The starting design was a 114-residue nanobody against a DUF1795 domain-containing protein from Planctomycetia. Nothing was assayed: all structures and effects on binding are model predictions. Numbering runs sequentially along each chain, without an antibody scheme.

Target: MSASYEKFGVRFLYPENWAVAEEQLNEWPRSVSVQSPTGAYWELQVYPSRMSPVRLTNEVLEAMRQIYTDIESKAVTEDLWSVTAKGYDLDFFCLDFLITCSVRCFRVGSRTCLLTCQAESREFESQQAVFAAITKSLLDNA

Starting design: QVQLVETGGGLVQPGGSLRLSCTASGFTLSDFFMTWYRQAPGKQRELVAVIFVSTGRINYTDSVRGRFTISRDNTKNMVYLQMNSLKPEDTAVYYCNVLFRLSWGQGTQVTVSS

The predicted pose of the binder on its target:
């Protein structure tokens, strides 16, 4: 069964048993995330103006490199139904745990969305379809 | 609003112990990698310990293994770092975070000196 989130001009559907967390609802960028009981994490940050997707995702990658010095990154351009997103697929170790993270940035109207999906790599693979469904529901309502 | 707050730091003699706490508000610490980092003056922030809550899996950086213990209290939405047999090289500001989150708290200062 699906649950619905709708605040600050953002609407998406997510699995009913996933937990919602919100950051900076009174400031920009605004952030909302949903987390599965198995450790999958889908997070959306919304910026109030049209930002460069390349610049914004490069800032994220650089911040990650300051912490995870052997991070592997692959630049991605991806058509997500109604938008073209730019970003990275990332793999890194956190003290021997292998983590996969997907970073995507795209513009919607006058706003910019930064989307981050992450989990331990095996869980990431098992949840890819769910991540895609949440993202599609966001873009269908954009 | 999501916040992670570190407490429990202080000044301690070599061989002493401290227990750090990471308190979360605005979300439930569940099924994430919760990680302690530390940063000594002039150095990069480094990984110290990690716990994956859903499976109970834990790891430590080599320099603290056997001396530090990461743990979680599910009922209090907290993660702890018990630090025993402290050495001067453990002196740093300690931070907790969920994996991939790039916003940092103030941290808590640990100073090990005679």
């Amino acid at each position: 069964m699906s649950a619905s989130y709708e605040k600050f001009g953002v609407r998406f559907l997510y699995p009913e048993n996933w937990a919602v967390a919100e950051e900076q609802l009174n400031e920009w960028p605004r952030s909302v995330s949903v987390q599965s009981p198995t450790g999958a994490y889908w997070e959306l940050q919304v910026y109030p103006s049209r930002m460069s997707p390349v610049r914004l995702t490069n800032e994220v990658l650089e911040a990650m490199r300051q912490i995870y010095t052997d991070i592997e990154s692959k630049a991605v351009t991806e058509d997500l139904w109604s938008v073209t997103a730019k970003g990275y697929d990332l793999d890194f170790f956190c003290l021997d745990f292998l983590i996969t993270c997907s970073v995507r940035c795209f513009r919607v109207g006058s706003r910019t969305c930064l989307l981050t999906c992450q989990a331990e790599s095996r869980e990431f693979e098992s949840q890819q379809a769910v991540f895609a469904a949440i993202t599609k529901s966001l873009l269908d309502n954009a | 609003q999501v916040q992670l707050v570190e407490t429990g730091g202080g000044l301690v003699q070599p061989g002493g112990s401290l227990r750090l706490s990471c308190t979360a508000s605005g979300f439930t610490l569940s099924d994430f990698f919760m990680t302690w980092y530390r940063q000594a003056p002039g150095k990069q922030r480094e990984l110290v310990a990690v716990i994956f809550v859903s499976t109970g899996r834990i790891n430590y950086t080599d320099s603290v293994r056997g001396r530090f213990t990461i743990s979680r209290d599910n009922t209090k939405n907290m993660v702890y770092l018990q630090m025993n047999s402290l050495k001067p090289e453990d002196t740093a500001v300690y931070y907790c975070n969920v994996l991939f989150r790039l916003s940092w708290g103030q941290g808590t200062q640990v100073t090990v000196s005679s």

The nanobody's CDR1 lay across the target strands carrying Ala21, Gln35 and Tyr41, while CDR2 covered target residues Cys94 to Phe97. CDR3 and the framework met the helix bearing the target's Ala63, Met64 and Ile67. Binder Arg57 and Arg101 formed salt bridges with target Glu120 and Glu23, respectively. All mutations below were made in the binder, each variant building on the current lead.

## Variant 1

In Asp31Tyr + Val50Trp + Phe100Lys + Arg101Lys, Asp31 had touched target Pro37, and Val50 target Cys94, Leu95 and Phe97. Phe100 had rested on target Cys101, Thr116 and Gln118, and Arg101 had paired with Glu23.

Predicted affinity was far lower than the starting design's. No reliable pose emerged. Crowding by tryptophan or a lysine charge in a packed site could be responsible, but neither was tested alone.

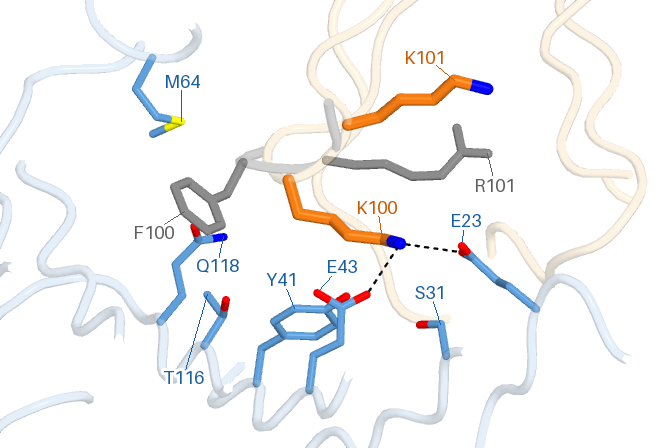
Phe100Lys + Arg101Lys near target Glu23, Tyr41 and Gln118, with old side chains gray, new ones orange and target residues blue. These views use one predicted model apiece and draw its polar contacts as dashes; the description keeps to bonds found in a majority of the models.

## Variant 2

Arg57Phe + Asn59Ser changed CDR2. Arg57 had lain against target Phe97 while pairing with Glu120, and Asn59 had hydrogen-bonded to target Asp96 and the Leu95 backbone.

Modelled affinity worsened. Phe57 still met Phe97 and Ser59 bonded to Asp96, but the salt bridge and the bond to Leu95 disappeared. Leaving Glu120 without that positive partner was one plausible cost.

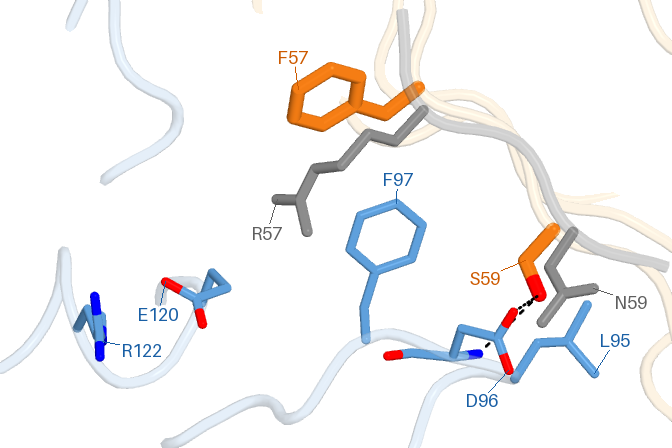
Arg57Phe + Asn59Ser beside target Leu95, Asp96, Phe97 and Glu120.

## Variant 3

Asp31Arg replaced a CDR1 residue that had packed only against target Pro37.

The predicted outcome was an improvement, making this the current lead. Arg31 hydrogen-bonded to the backbone of target Asn17 and Gln35 and lay along Ala19, Gln35 and Pro37. Its reach and hydrogen-bond donors probably helped, as might swapping negative charge for positive near an acidic surface.

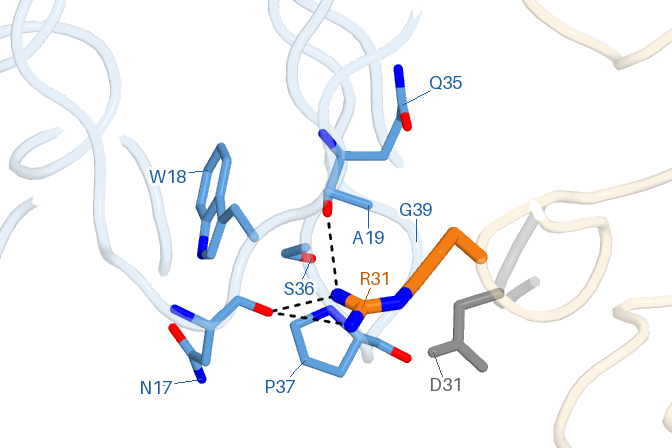
Asp31Arg among target Asn17, Ala19, Gln35 and Pro37.

## Variant 4

Arg31Asn + Phe33Leu + Phe100Trp + Arg101Trp replaced the new arginine, Phe33 (on target Phe97 and Glu120), Phe100 (on target Tyr41 and Gln118) and the partner of target Glu23.

The computed verdict was weaker binding. The pose shifted, and although Trp100 hydrogen-bonded to Tyr41, Asn31 and Leu33 only grazed the target and Trp101 held no stable contact. Losing both arginines' interactions may have outweighed the new bond.

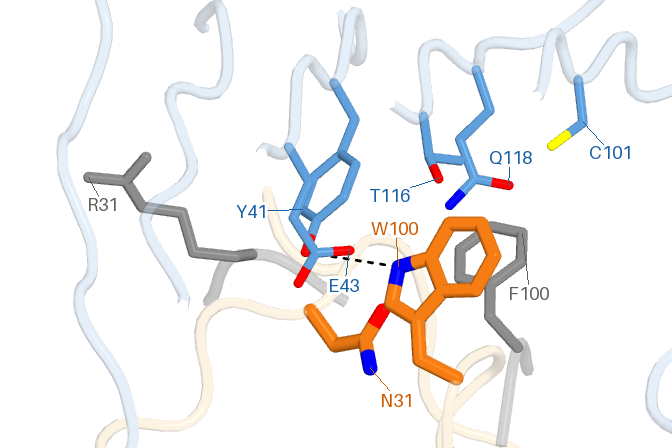
Arg31Asn + Phe100Trp with target Tyr41, Glu43 and Gln118, the old binder overlaid on the new pose.

## Variant 5

Phe32Asn + Arg57Lys + Leu99Asn + Phe100Leu replaced three hydrophobic residues and the partner of target Glu120. Phe32 had covered target Gln35 and Tyr41; Leu99, target Tyr68, Phe92, Cys94 and Ile99; and Phe100, target Tyr41 and Gln118.

With these mutations, predicted binding came out stronger, and all four were carried forward. In a shifted pose, Asn32 hydrogen-bonded to target Gln35, Gln118 and the Gly39 backbone. Lys57 kept the salt bridge, Leu100 met target Tyr41 and Thr116, and Asn99 merely brushed Gln118. Binder Arg31 now paired with target Glu23. An amide plausibly suited the polar groups around position 32, though no mutation could be credited individually.

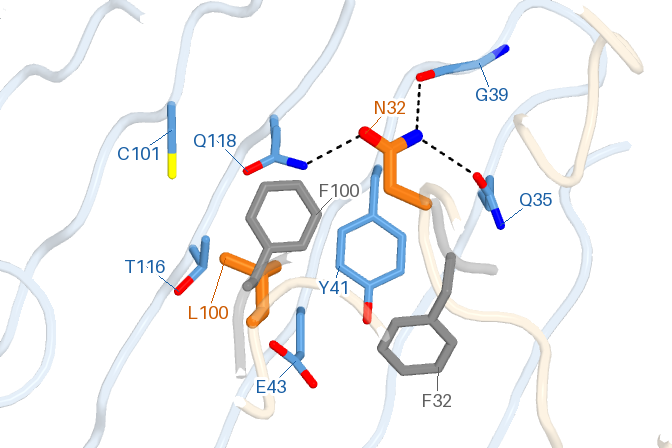
Phe32Asn + Phe100Leu near target Gln35, Gly39, Tyr41 and Gln118, the old binder overlaid on the new pose.

## Variant 6

In Ile58Thr + Leu102Ile, Ile58 had skimmed target Phe97, and Leu102 had packed against target Ala63 and Ile67.

The predicted effect was neutral, and the current lead stayed. Thr58 remained marginal and Ile102 retained only Ala63, suggesting that both positions tolerated modest changes.

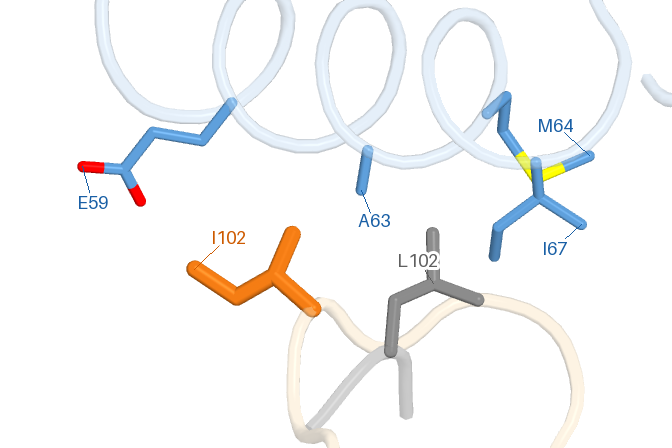
Leu102Ile beside target Ala63, Met64 and Ile67.

## Variant 7

Leu100Pro + Arg101Gly altered CDR3. Leu100 had touched target Tyr41 and Thr116, while Arg101 had formed salt bridges with target Glu23 and Glu43 and a hydrogen bond with target Ser31.

Affinity appeared higher in the model, and this became the current lead. Pro100 preserved the packing, Gly101 made no lasting contact, and framework Arg45 gained a hydrogen bond to the backbone of target Gln66. The contacts hardly explained a gain despite lost salt bridges. Proline's rigidity beside glycine's backbone freedom may have favored a better loop shape.

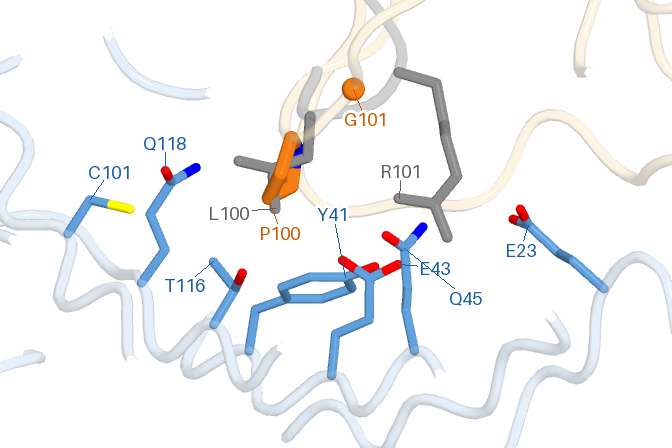
Leu100Pro + Arg101Gly near target Glu23, Tyr41, Glu43 and Thr116.

## Variant 8

Thr35Leu + Thr55Leu replaced one threonine lightly touching target Tyr68 and Cys94 and another resting on target Thr38.

Predicted affinity fell sharply. The leucines kept the same neighbors, but binder Arg31 and Asn32 lost their hydrogen bonds to target Gln35. The added bulk may have disturbed how CDR1 sat.

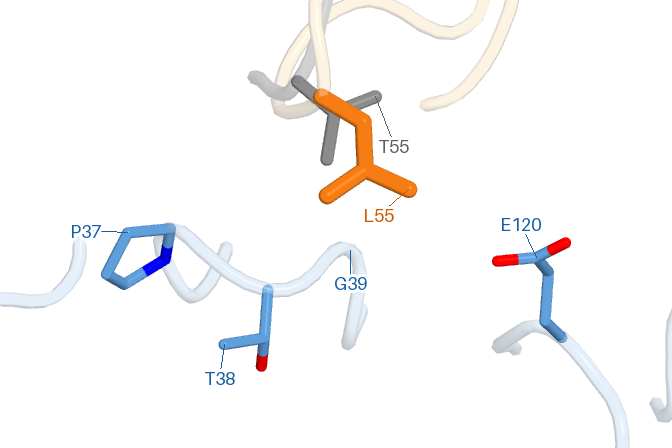
Thr55Leu beside target Pro37, Thr38 and Gly39.

## Variant 9

In Val53Arg + Gly101Ala, Val53 had grazed target Gln35, and Gly101 had lacked a stable partner.

The modelled result was a large loss. Arg53 found no lasting contact, Ala101 reached target Val60, and binder Asn32 lost its bonds to target Gln35 and Gln118. Either mutation might have unsettled that polar network.

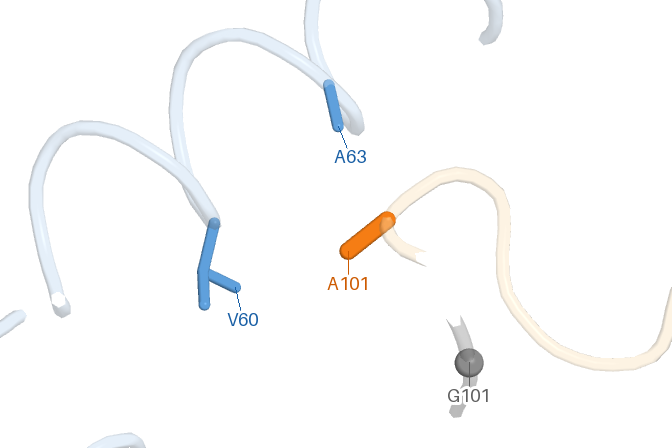
Gly101Ala near target Val60 and Ala63, the old binder overlaid on the new pose.

## Variant 10

Gly26Leu + Arg31Ile + Asn99Val + Gly101Val introduced four aliphatic side chains. Gly26 had skimmed target Gln24, and Gly101 had been free of steady contacts. Arg31 had engaged target Glu23, Gln35 and Tyr41, and Asn99 had by now been hydrogen-bonding to target Gln118.

Binding was predicted to be much worse. Leu26 packed on Gln24 and Ile31 kept a backbone bond to Gln35, but the valines contributed little. Losing the Glu23 salt bridge and Asn99's bond probably mattered.

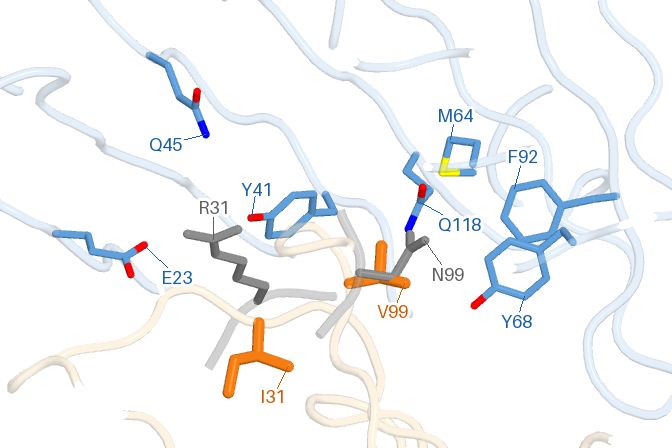
Arg31Ile + Asn99Val with target Glu23, Tyr41, Tyr68 and Gln118.

## Variant 11

Thr28Asn changed a residue in slight contact with target Glu23.

With it, computed binding came out about equal to the current lead's, and it was not adopted. Asn28 only brushed target Glu22 and Glu23, consistent with a peripheral position.

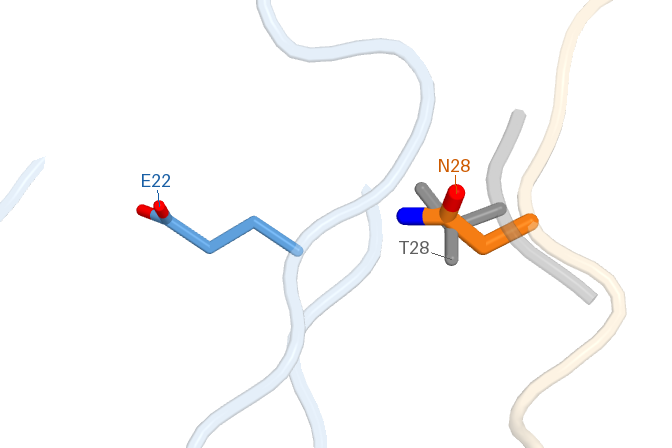
Thr28Asn beside target Glu22.

## Variant 12

In Arg31Tyr + Asn32Lys + Thr55Phe + Ile58Phe, Arg31 had paired with target Glu23, and Asn32 had bonded to target Gln35, Gly39 and Gln118. Thr55 had rested on target Thr38, and Ile58 had grazed Phe97.

The prediction was strongly unfavorable. Tyr31 lay on target Ala19 and Ala21, Lys32 formed salt bridges with target Glu23 and Glu43, and both phenylalanines made little contact. The new charge pairs apparently could not offset the loss of Asn32's network and of a bond from binder Ser54 to target Ser36.

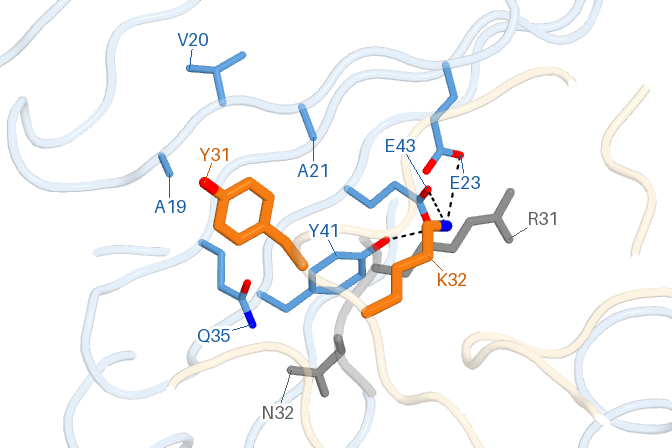
Arg31Tyr + Asn32Lys among target Ala21, Glu23, Gln35 and Glu43.

## Variant 13

In Thr35Tyr + Ser54Gln + Thr55Val + Asn99Thr, Ser54 had hydrogen-bonded to target Gln35 and the backbone of Ser36 and Gly39. Thr35 had skimmed target Tyr68 and Cys94, Thr55 had met Thr38, and Asn99 had bonded to Gln118.

Predicted affinity was far below the current lead's, with no dependable pose. Glutamine may have been too long for the serine's niche, although the other mutations could equally have been responsible.

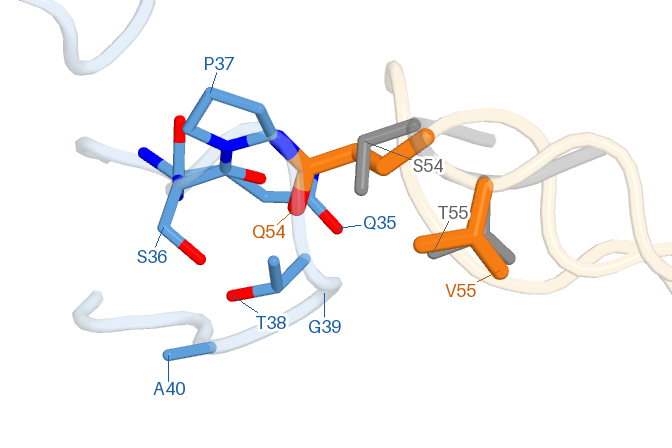
Ser54Gln + Thr55Val near target Gln35, Ser36, Thr38 and Gly39, the variant overlaid on the earlier pose.

## Variant 14

Ser30Gly removed a side chain that had only grazed target Ala21 and Gln35.

Modelled affinity was roughly maintained, and the current lead was kept. Gly30 had no stable contact, suggesting that the serine contributed little in this pose.

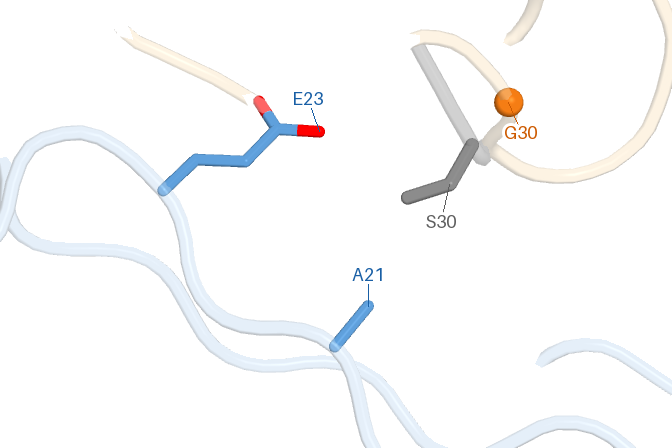
Ser30Gly near target Ala21 and Glu23.

## Variant 15

Arg31Leu + Val50Pro + Phe52His + Asn99Ser replaced partners of target Glu23 and Gln118, along with Val50 (on target Cys94, Leu95 and Phe97) and Phe52 (on target Phe97 and Ile99).

The predicted outcome was a large loss, and the model settled on no convincing pose. Proline may have distorted the strand, and histidine may have suited the hydrophobic patch poorly, but the causes could not be separated.

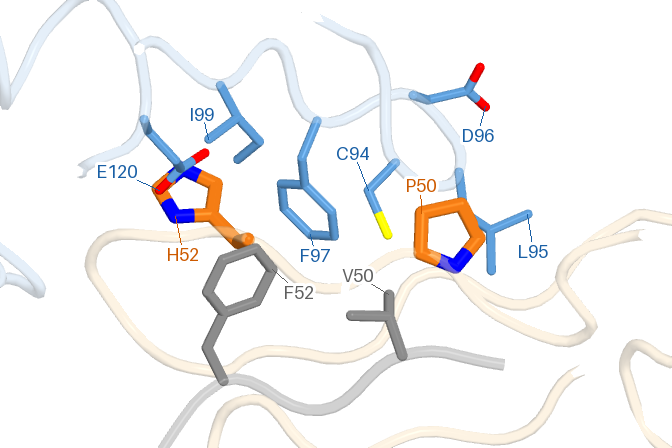
Val50Pro + Phe52His near target Cys94, Leu95, Phe97 and Ile99, the variant overlaid on the earlier pose.

## The final design and what the target favors

The best design was variant 7, carrying Asp31Arg + Phe32Asn + Arg57Lys + Leu99Asn + Phe100Pro + Arg101Gly. Its predicted binding was far better than the start's, with a confidently modelled interface.

Final design: QVQLVETGGGLVQPGGSLRLSCTASGFTLSRNFMTWYRQAPGKQRELVAVIFVSTGKINYTDSVRGRFTISRDNTKNMVYLQMNSLKPEDTAVYYCNVNPGLSWGQGTQVTVSS

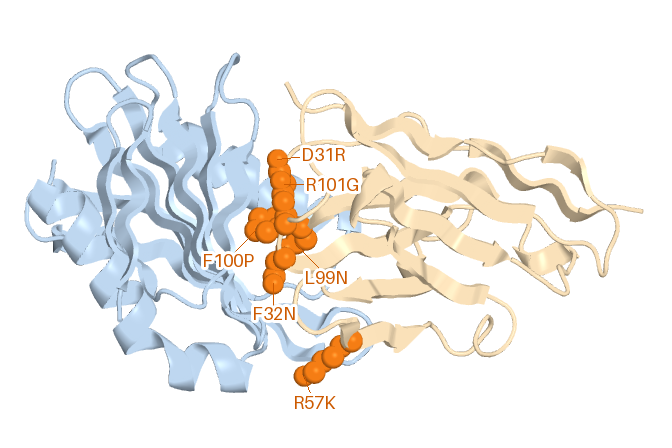
The final complex, with the target pale blue, the binder pale orange and side chains that differ from the start as orange spheres.

The predictions favored compact polar side chains at binder positions 32, 54 and 99 (asparagine, serine and asparagine), bonding around target Gln35, Gly39 and Gln118. They also favored arginine at 31, facing target Glu23, and a positive residue at 57, facing Glu120. Only Asp31Arg earned its gain in isolation.

Hydrophobic binder residues Phe33, Leu47, Val50 and Phe52 covered the target's Tyr68 and its patch from Phe92 to Ile99, while the framework held target Gln66 and Ile67. In CDR3, the model preferred the Pro100 and Gly101 pair, with proline against target Tyr41. Binder positions 28, 30, 58 and 102 tolerated the modest changes tried.

On these predictions, the changes to avoid were added bulk at binder positions 35, 50 and 53 to 55, replacement of Arg31, and disruption of Asn32's hydrogen bonds, though each warning came from combined mutations. Extra salt bridges did not rescue predicted binding when those hydrogen bonds were lost.